The target is a NUDIX domain-containing protein from Chloroflexota. Its site is a glutamate-rich surface of helices and loops.

Target sequence: MNRIRPISICVFKNNNHILVFEGHDTVRNETYYRPLGGGIEFGESGEVAIRREIMEELHTEIEELKYLGFLENIFVHNGKAGHEIVMVYDGVLTESTLYEQAEMEVEEANGERIRVVWRKLDDFEEGKSILYPKGLIELLV

Starting antibody Fv: VH: QVQLVQSGAEVKKPGASVKVSCKASGYTFTGYFMHWVRQAPGQGLEWMGYIKPEDGKTKYNEKFKGKATMTSDTSASTAYMELSSLRSDDTAVYYCARGKAFRPGIMDYWGQGTTVTVSS VL: DIVMTQSPSTLSASVGDRVTITCKASQSIYKFLAWYQQKPGKAPKLLISDASTLQSGVPSRFSGSGSGTEFTLTISSLQPDDFATYFCQQYLMPPYTFGQGTKLEIK

Folding the sequences together gives this model.
């Protein structure tokens, strides 16, 4: 079903790294990255949605949450069109041990397991790795 | 084997201060949160705030900002809560409770409680 | 603040009865709900987290269910040790808030 999805994401910084999940497009044979987050449910603000998503995925709270703006994410993934309006936040994870793990595996609400990693911003700025949504880097500088 | 042992009952006059202690044992003190919860006579439970002993950061319920001050001593594995400018409606049992490292709002072990009585 | 409302306030039951306690949240708290048991003069004891996950050492006659705004604690066959006051608590976000409590009394 083709719909425009409201999404919240949060950028967590660790020096010059950001926390992202690792995705793969099997049609284009490409690896891409996106900050953690998910769909805004009916009756949720974008802030409540991102707090819920981080509690579900990382089991922790967010401190110093700040709204950075929104982006439009219009894409094709595995041959299927996607269209998202993305509210973008930054913040600090309350659980400090998450900053000490180079990577982790998290389970989304639908049961899928995804790889989450700290990645250098330089890799995205230099085009060595693909970061979604487009325009995100410009909000972080 | 996780154990939280609180200081004994206190009787205070209005305007005084009281400092309640909570000594932790059986786990790594700096790896968890310490909550404080109050229960007035015959009443329900009220979350007052927490401290994270690792870095001393605190989060207070707005209702108790300015009334309660939470601190910890990591070398003694002890959390403290000080109540200032006591009033008769501060009469309650005060509990410390351990918050899990992840999902810190879950309070899995509780101290025995400290009764603070404020009477004129 | 997220308001937690329990019902009933007092429940009378006999040993062997099946009892159910309801907890309602003023907004969705998803599954981020815990249940506590408190006996007179004692500290609360964690029974259930994440709406339905039993704490280690809690008898299997205790179960929890629900998500969103409505939750239940069920005791399938009441034992003498179960007469106590029960509290629900949300931990989606601070300030963490408790229900007013349900006192379970012997009939």
């Amino acid at each position: 079903m083709n719909r425009i999805r409201p999404i919240s994401i949060c950028v967590f910084k660790n020096n010059n790294h950001i926390l992202v999940f690792e995705g793969h497009d099997t049609v284009r044979n490409e690896t891409y990255y996106r900050p953690l987050g998910g769909g805004i449910e009916f009756g949720e603000s974008g802030e409540v949605a991102i707090r819920r998503e981080i509690m579900e995925e990382l089991h922790t709270e967010i401190e110093e949450l700040k709204y950075l703006g929104f982006l439009e994410n219009i894409f094709v993934h595995n041959g299927k069109a996607g269209h998202e309006i993305v509210m973008v936040y930054d913040g600090v994870l309350t659980e400090s041990t998450l900053y000490e793990q180079a990577e982790m595996e998290v389970e989304e609400a639908n049961g899928e397991r995804i790889r989450v990693v700290w990645r250098k911003l330089d890799d995205f700025e230099e085009g060595k790795s693909i970061l979604y949504p487009k325009g995100l880097i410009e909000l972080l500088v | 084997q996780v154990q939280l042992v609180q200081s004994g009952a206190e009787v205070k006059k209005p305007g005084a201060s009281v400092k309640v202690s909570c000594k932790a044992s059986g786990y790594t003190f700096t790896g968890y949160f310490m909550h404080w919860v109050r229960q007035a006579p015959g009443q329900g439970l009220e979350w007052m705030g927490y401290i994270k002993p690792e870095d001393g950061k605190t989060k207070y319920n707005e209702k108790f900002k300015g009334k309660a001050t939470m601190t910890s001593d990591t070398s003694a594995s002890t959390a403290y809560m000080e109540l200032s400018s006591l009033r008769s409606d501060d009469t309650a049992v005060y509990y410390c409770a351990r918050g899990k490292a992840f999902r810190p709002g879950i309070m899995d072990y509780w101290g025995q409680g400290t009764t603070v009585t404020v009477s004129s | 603040d997220i308001v937690m409302t329990q019902s009933p306030s007092t429940l009378s039951a006999s040993v062997g009865d099946r009892v159910t306690i309801t907890c309602k949240a003023s907004q969705s708290i998803y599954k981020f709900l815990a249940w506590y048991q408190q006996k007179p003069g004692k500290a609360p004891k964690l029974l259930i987290s994440d709406a339905s996950t039993l704490q280690s050492g809690v008898p299997s006659r205790f179960s929890g269910s629900g998500s969103g705004t409505e939750f239940t604690l069920t005791i399938s066959s009441l034992q003498p040790d179960d007469f106590a006051t029960y509290f629900c608590q949300q931990y989606l976000m601070p300030p963490y808030t408790f229900g007013q409590g349900t006192k379970l009394e012997i009939k």

Binder residues carry H: (heavy chain) or L: (light chain), target residues have no prefix, and numbering is sequential along each chain. All structures and outcomes here come from computed predictions, not from measurements.

## Mutant 1: H:K52N + H:R103I

In the starting design, the first reference, H:K52 (CDR-H2) grazes T94, E95 and S96, while H:R103 (CDR-H3) hydrogen-bonds to H59 and the M55 backbone. The mutant underperforms in silico and has no reliable pose. Isoleucine cannot make arginine's side-chain hydrogen bonds, which may contribute.

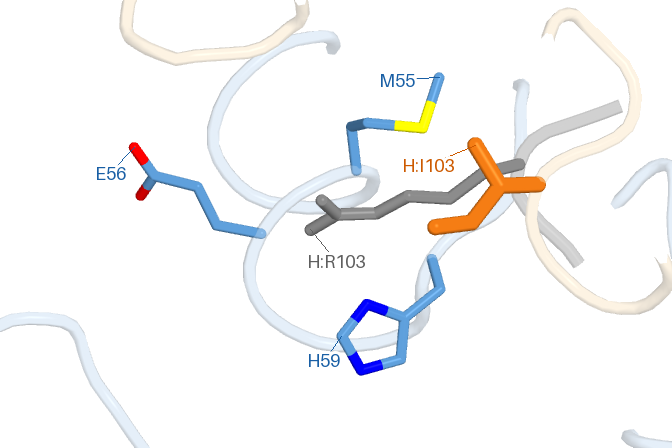
H:R103I overlaid on the reference pose near M55, E56 and H59, with the old side chain gray, the new one orange and target residues blue. These views use one predicted model apiece and draw its polar contacts as dashes; the discussion ignores those that don't recur across predictions.

## Mutant 2: L:Y91F + L:P94S + L:Y96E

In CDR-L3, L:Y91 brushes M55, L:P94 rests against E61 and L:Y96 hydrogen-bonds to E61. This combination underperforms in silico. Its placement is uncertain, but repulsion between the new glutamate and E61 is a plausible cause.

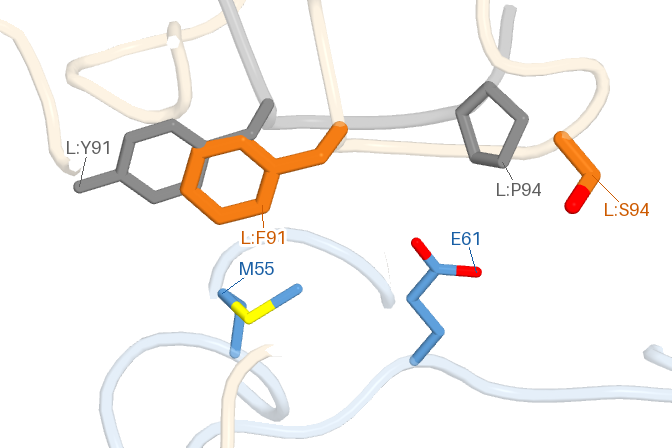
L:P94S and L:Y91F with M55 and E61.

## Mutant 3: L:F32M + L:L92Y

L:F32 (CDR-L1) lies against M55 and E56, and L:L92 (CDR-L3) against R52. In silico, the pair underperforms the reference, with no dependable pose. Either change in shape might disturb packing along this helical stretch.

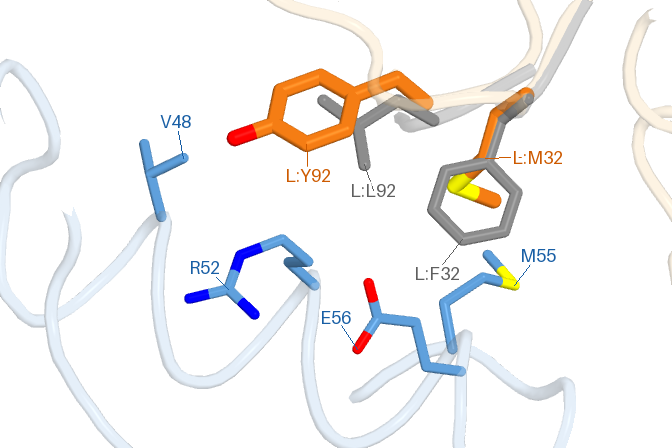
L:F32M and L:L92Y overlaid on the reference pose near V48, R52, M55 and E56.

## Mutant 4: H:D55N + H:A101S

H:D55 (CDR-H2) has no consistent target contact, and H:A101 (CDR-H3) just reaches E95. The mutant outperforms in silico and becomes the reference. H:S101 hydrogen-bonds to E95, while H:N55 still lacks a partner. The hydroxyl probably helps, though removing a negative charge facing an acidic site could also matter.

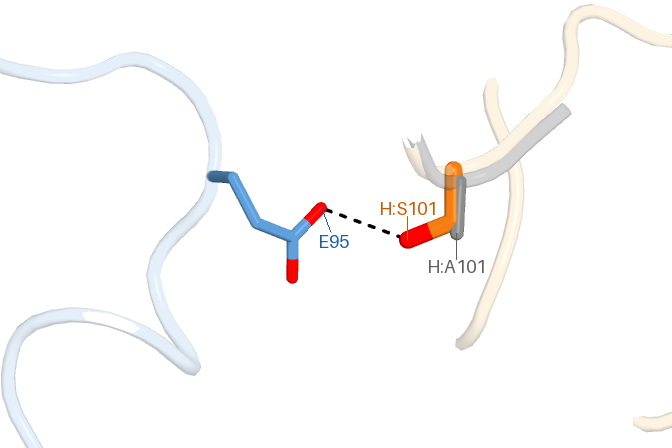
H:A101S beside E95.

## Mutant 5: H:F33L + H:E54Y

H:F33 (CDR-H1) lightly touches T94. H:E54 (CDR-H2) hydrogen-bonds to S96 but sits near the similarly charged E100. These replacements underperform by a wide margin in silico, and no convincing pose emerges. Losing the ring or the hydrogen bond may outweigh any relief from repulsion.

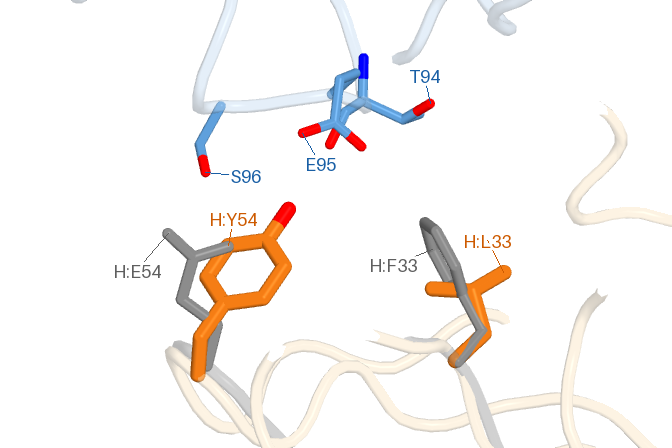
H:E54Y and H:F33L overlaid on the reference pose near T94, E95 and S96.

## Mutant 6: H:F102N + L:F32Y + L:Y91I

H:F102 (CDR-H3) nestles against H59, E95 and L98, L:F32 rests on M55, and L:Y91 skims M55 and E61. Together the replacements outperform in silico, and all three carry forward.

H:N102 hydrogen-bonds to the H59 backbone and lies against T60 and E95. Its own backbone bonds to T94, E95 and the E61 backbone. L:Y32 keeps the M55 contact, and L:I91 only grazes E61.

Elsewhere, H:K52 and H:K57 gain salt bridges to E63 and E64 respectively, and the H:S101 backbone bonds to T94, while H:R103 loses its hydrogen bonds to M55 and H59. The smaller, polar asparagine may let CDR-H3 settle against the target's loops, although its contribution is not isolated.

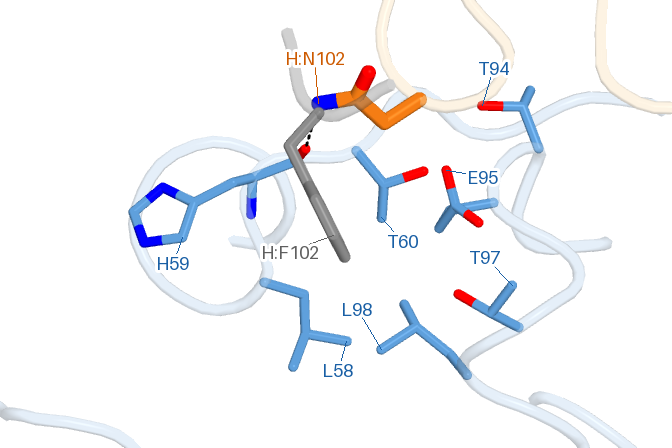
H:F102N among target residues including H59, T60, T94, E95 and L98.

## Mutant 7: L:Y96R

L:Y96 leans on E61 and hydrogen-bonds to it. Arginine outperforms tyrosine in silico, giving a new reference. L:R96 forms a salt bridge with E61, and L:M93 gains contact with E47. A positive charge likely suits the E61 carboxylate better than a neutral hydroxyl does, consistent with mutant 2.

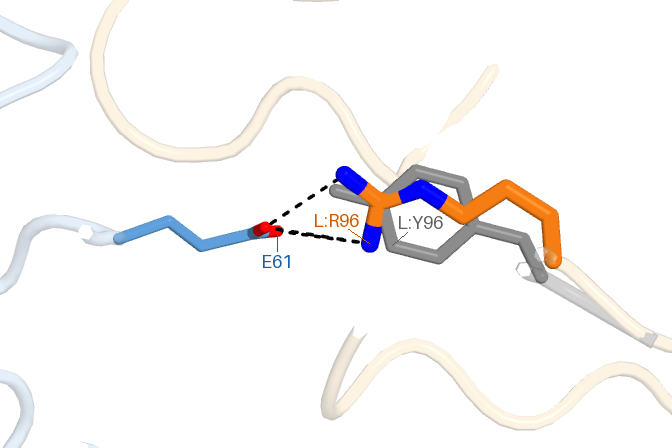
L:Y96R beside E61.

## Mutant 8: H:F33H + H:G105K

H:F33 now sits against E63 and T94, and the backbone of H:G105 (CDR-H3) hydrogen-bonds to E61. The mutant underperforms heavily in silico and cannot be placed reliably. Despite its complementary charge, lysine may crowd a spot where glycine fits, or histidine may pack less well than phenylalanine.

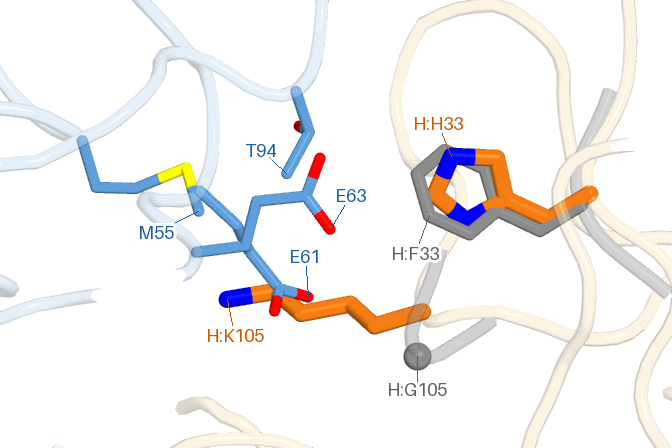
H:G105K and H:F33H overlaid on the reference pose near M55, E61, E63 and T94.

## Mutant 9: H:K100R

H:K100 (CDR-H3) makes no lasting contact with the target. The mutant performs about the same in silico, so the reference stays. Arginine also finds no partner, which probably explains the tie. Elsewhere, the H:N102 backbone gains a bond to T60 and L:M93 loses contact with E47.

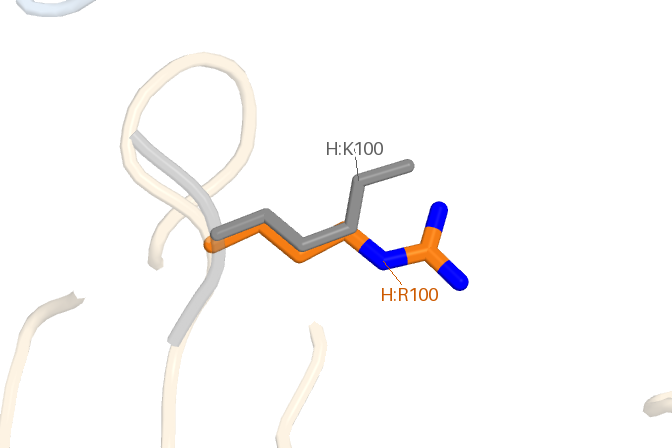
H:K100R, with no target residue close enough to draw.

## Mutant 10: H:T30L + L:M93Q

H:T30 (CDR-H1) has no regular target partner, whereas L:M93 (CDR-L3) lies against E47 and R51. In silico, the pair underperforms markedly. H:L30 remains unengaged, and L:Q93 merely brushes V48 and R51. Lost methionine packing is the likelier cause, since even charged target residues offer nonpolar stretches of side chain.

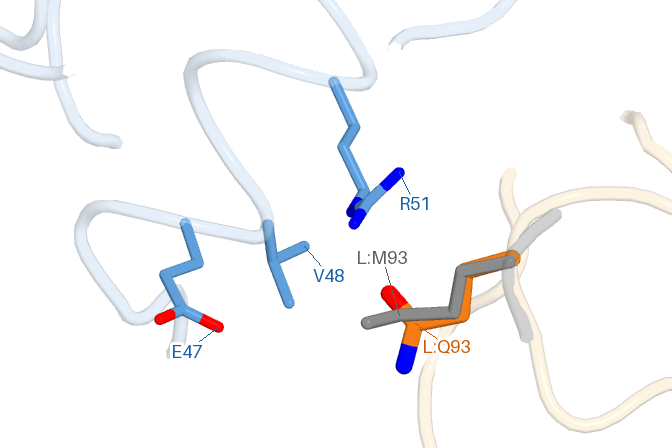
L:M93Q with E47, V48 and R51.

## Mutant 11: H:N102Q + L:M93H + L:R96N

H:N102 hydrogen-bonds to H59, E61, T94 and E95, L:M93 contacts E47 and R51, and L:R96 pairs with E61. The mutant greatly underperforms in silico, with no trustworthy pose. Asparagine cannot keep the salt bridge, and the longer glutamine may misalign CDR-H3, but the three effects cannot be separated.

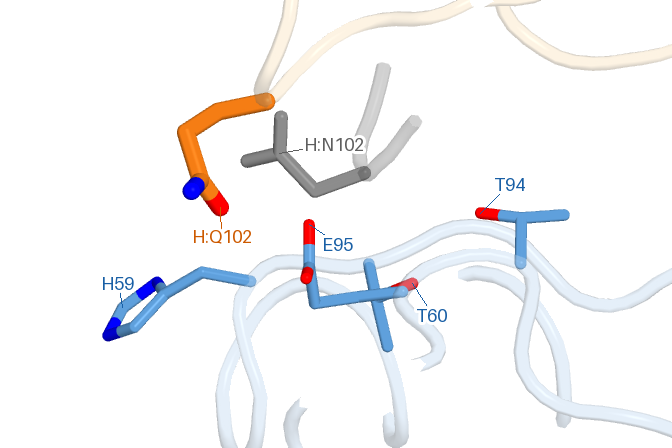
H:N102Q overlaid on the reference pose near H59, T60, T94 and E95.

## Mutant 12: H:S101H

H:S101 hydrogen-bonds to E95 and, through its backbone, to T94. This single replacement underperforms sharply in silico. Histidine makes only glancing contact with E95. H:N102 gains a bond to E95 but loses its H59 bond and T60 packing, and H:Y50 (CDR-H2) loses its bond to E63. The ring appears too bulky for a position that accommodates alanine or serine.

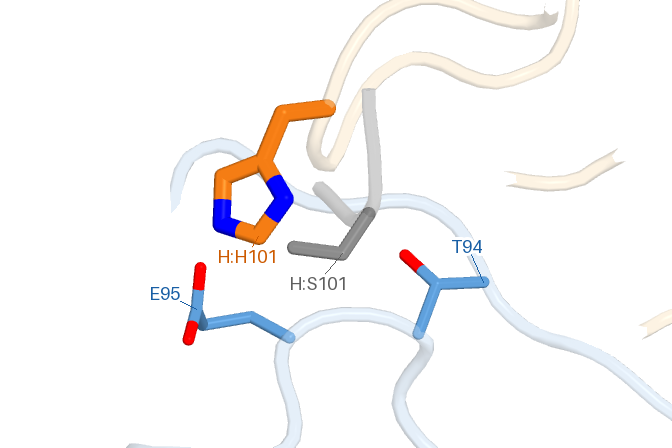
H:S101H with T94 and E95.

## Mutant 13: H:K52Y + H:E54K

H:K52 forms a salt bridge with E63, while H:E54 now scarcely reaches S96. The mutant underperforms by a large margin in silico. H:Y52 has no stable contact, and H:K54 only grazes S96. H:Y50 gains packing against E63, but H:S101 loses its bonds to T94 and E95, and H:N102 its T60 packing. A lysine at H:54 apparently cannot substitute for one that reaches E63.

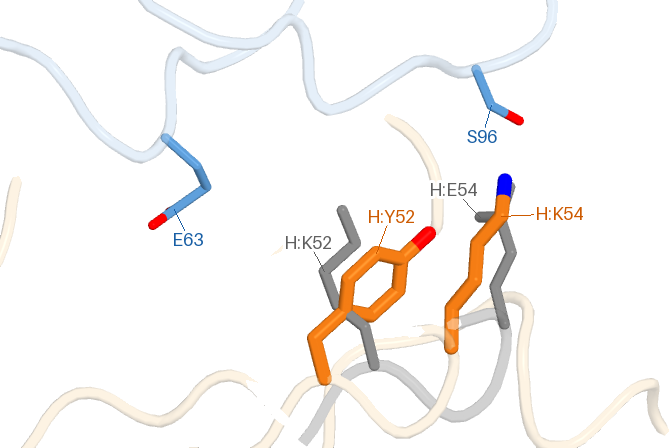
H:K52Y and H:E54K with E63 and S96.

## Mutant 14: H:F33D + H:N102L

H:F33 rests against E63 and T94, and H:N102 hydrogen-bonds to the loops bearing H59 and T94. In silico, the mutant underperforms severely, and its pose is unresolved. Aspartate may repel E63, and leucine cannot supply asparagine's side-chain hydrogen bond.

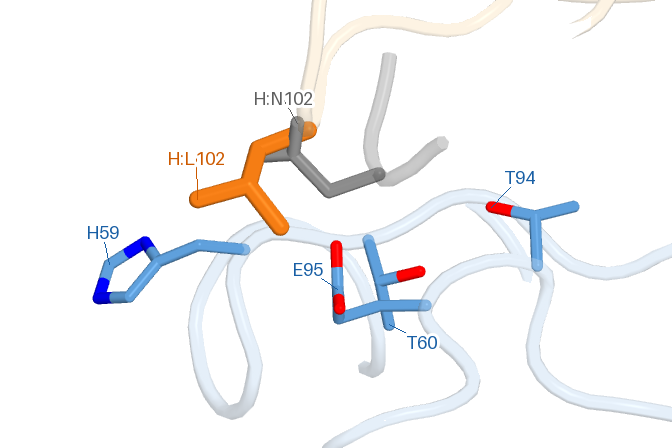
H:N102L overlaid on the reference pose near H59, T60, T94 and E95.

## Final design

Mutant 7 is the overall best, carrying H:D55N + H:A101S + H:F102N + L:F32Y + L:Y91I + L:Y96R. It far outperforms the start in silico, and its interface is confidently predicted.

Final sequence: VH: QVQLVQSGAEVKKPGASVKVSCKASGYTFTGYFMHWVRQAPGQGLEWMGYIKPENGKTKYNEKFKGKATMTSDTSASTAYMELSSLRSDDTAVYYCARGKSNRPGIMDYWGQGTTVTVSS VL: DIVMTQSPSTLSASVGDRVTITCKASQSIYKYLAWYQQKPGKAPKLLISDASTLQSGVPSRFSGSGSGTEFTLTISSLQPDDFATYFCQQILMPPRTFGQGTKLEIK

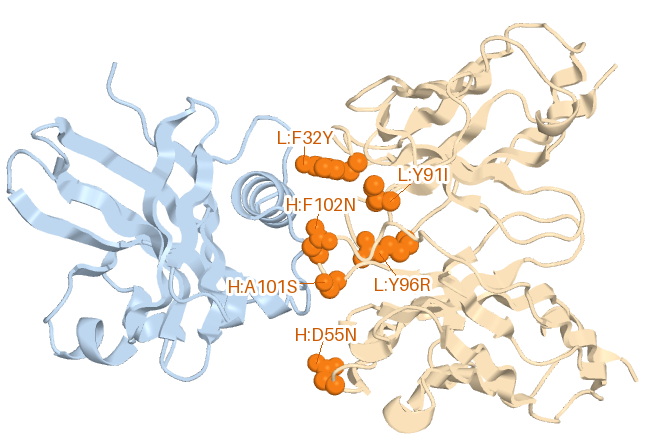
The final complex, with the target pale blue, the binder pale orange and side chains that differ from the start as orange spheres.

## What the predictions favor

The predictions favor positive charges that reach specific glutamates: L:R96 at E61, H:K52 at E63 and H:K57 at E64. In CDR-H3 they favor small residues, with polar H:S101 and H:N102 and the H:G105 backbone hydrogen-bonding to the target's loops. Aromatic or nonpolar side chains supply the surrounding packing: H:F33 against E63 and T94, and L:Y30, L:Y32 and L:M93 along the helical stretch from E47 to M55.

They disfavor bulk at H:101 and, on the weaker evidence of combined replacements, larger side chains at H:102 or H:105, acidic residues facing E61 or E63, and removal of the salt bridges or of the packing by H:F33 and L:M93.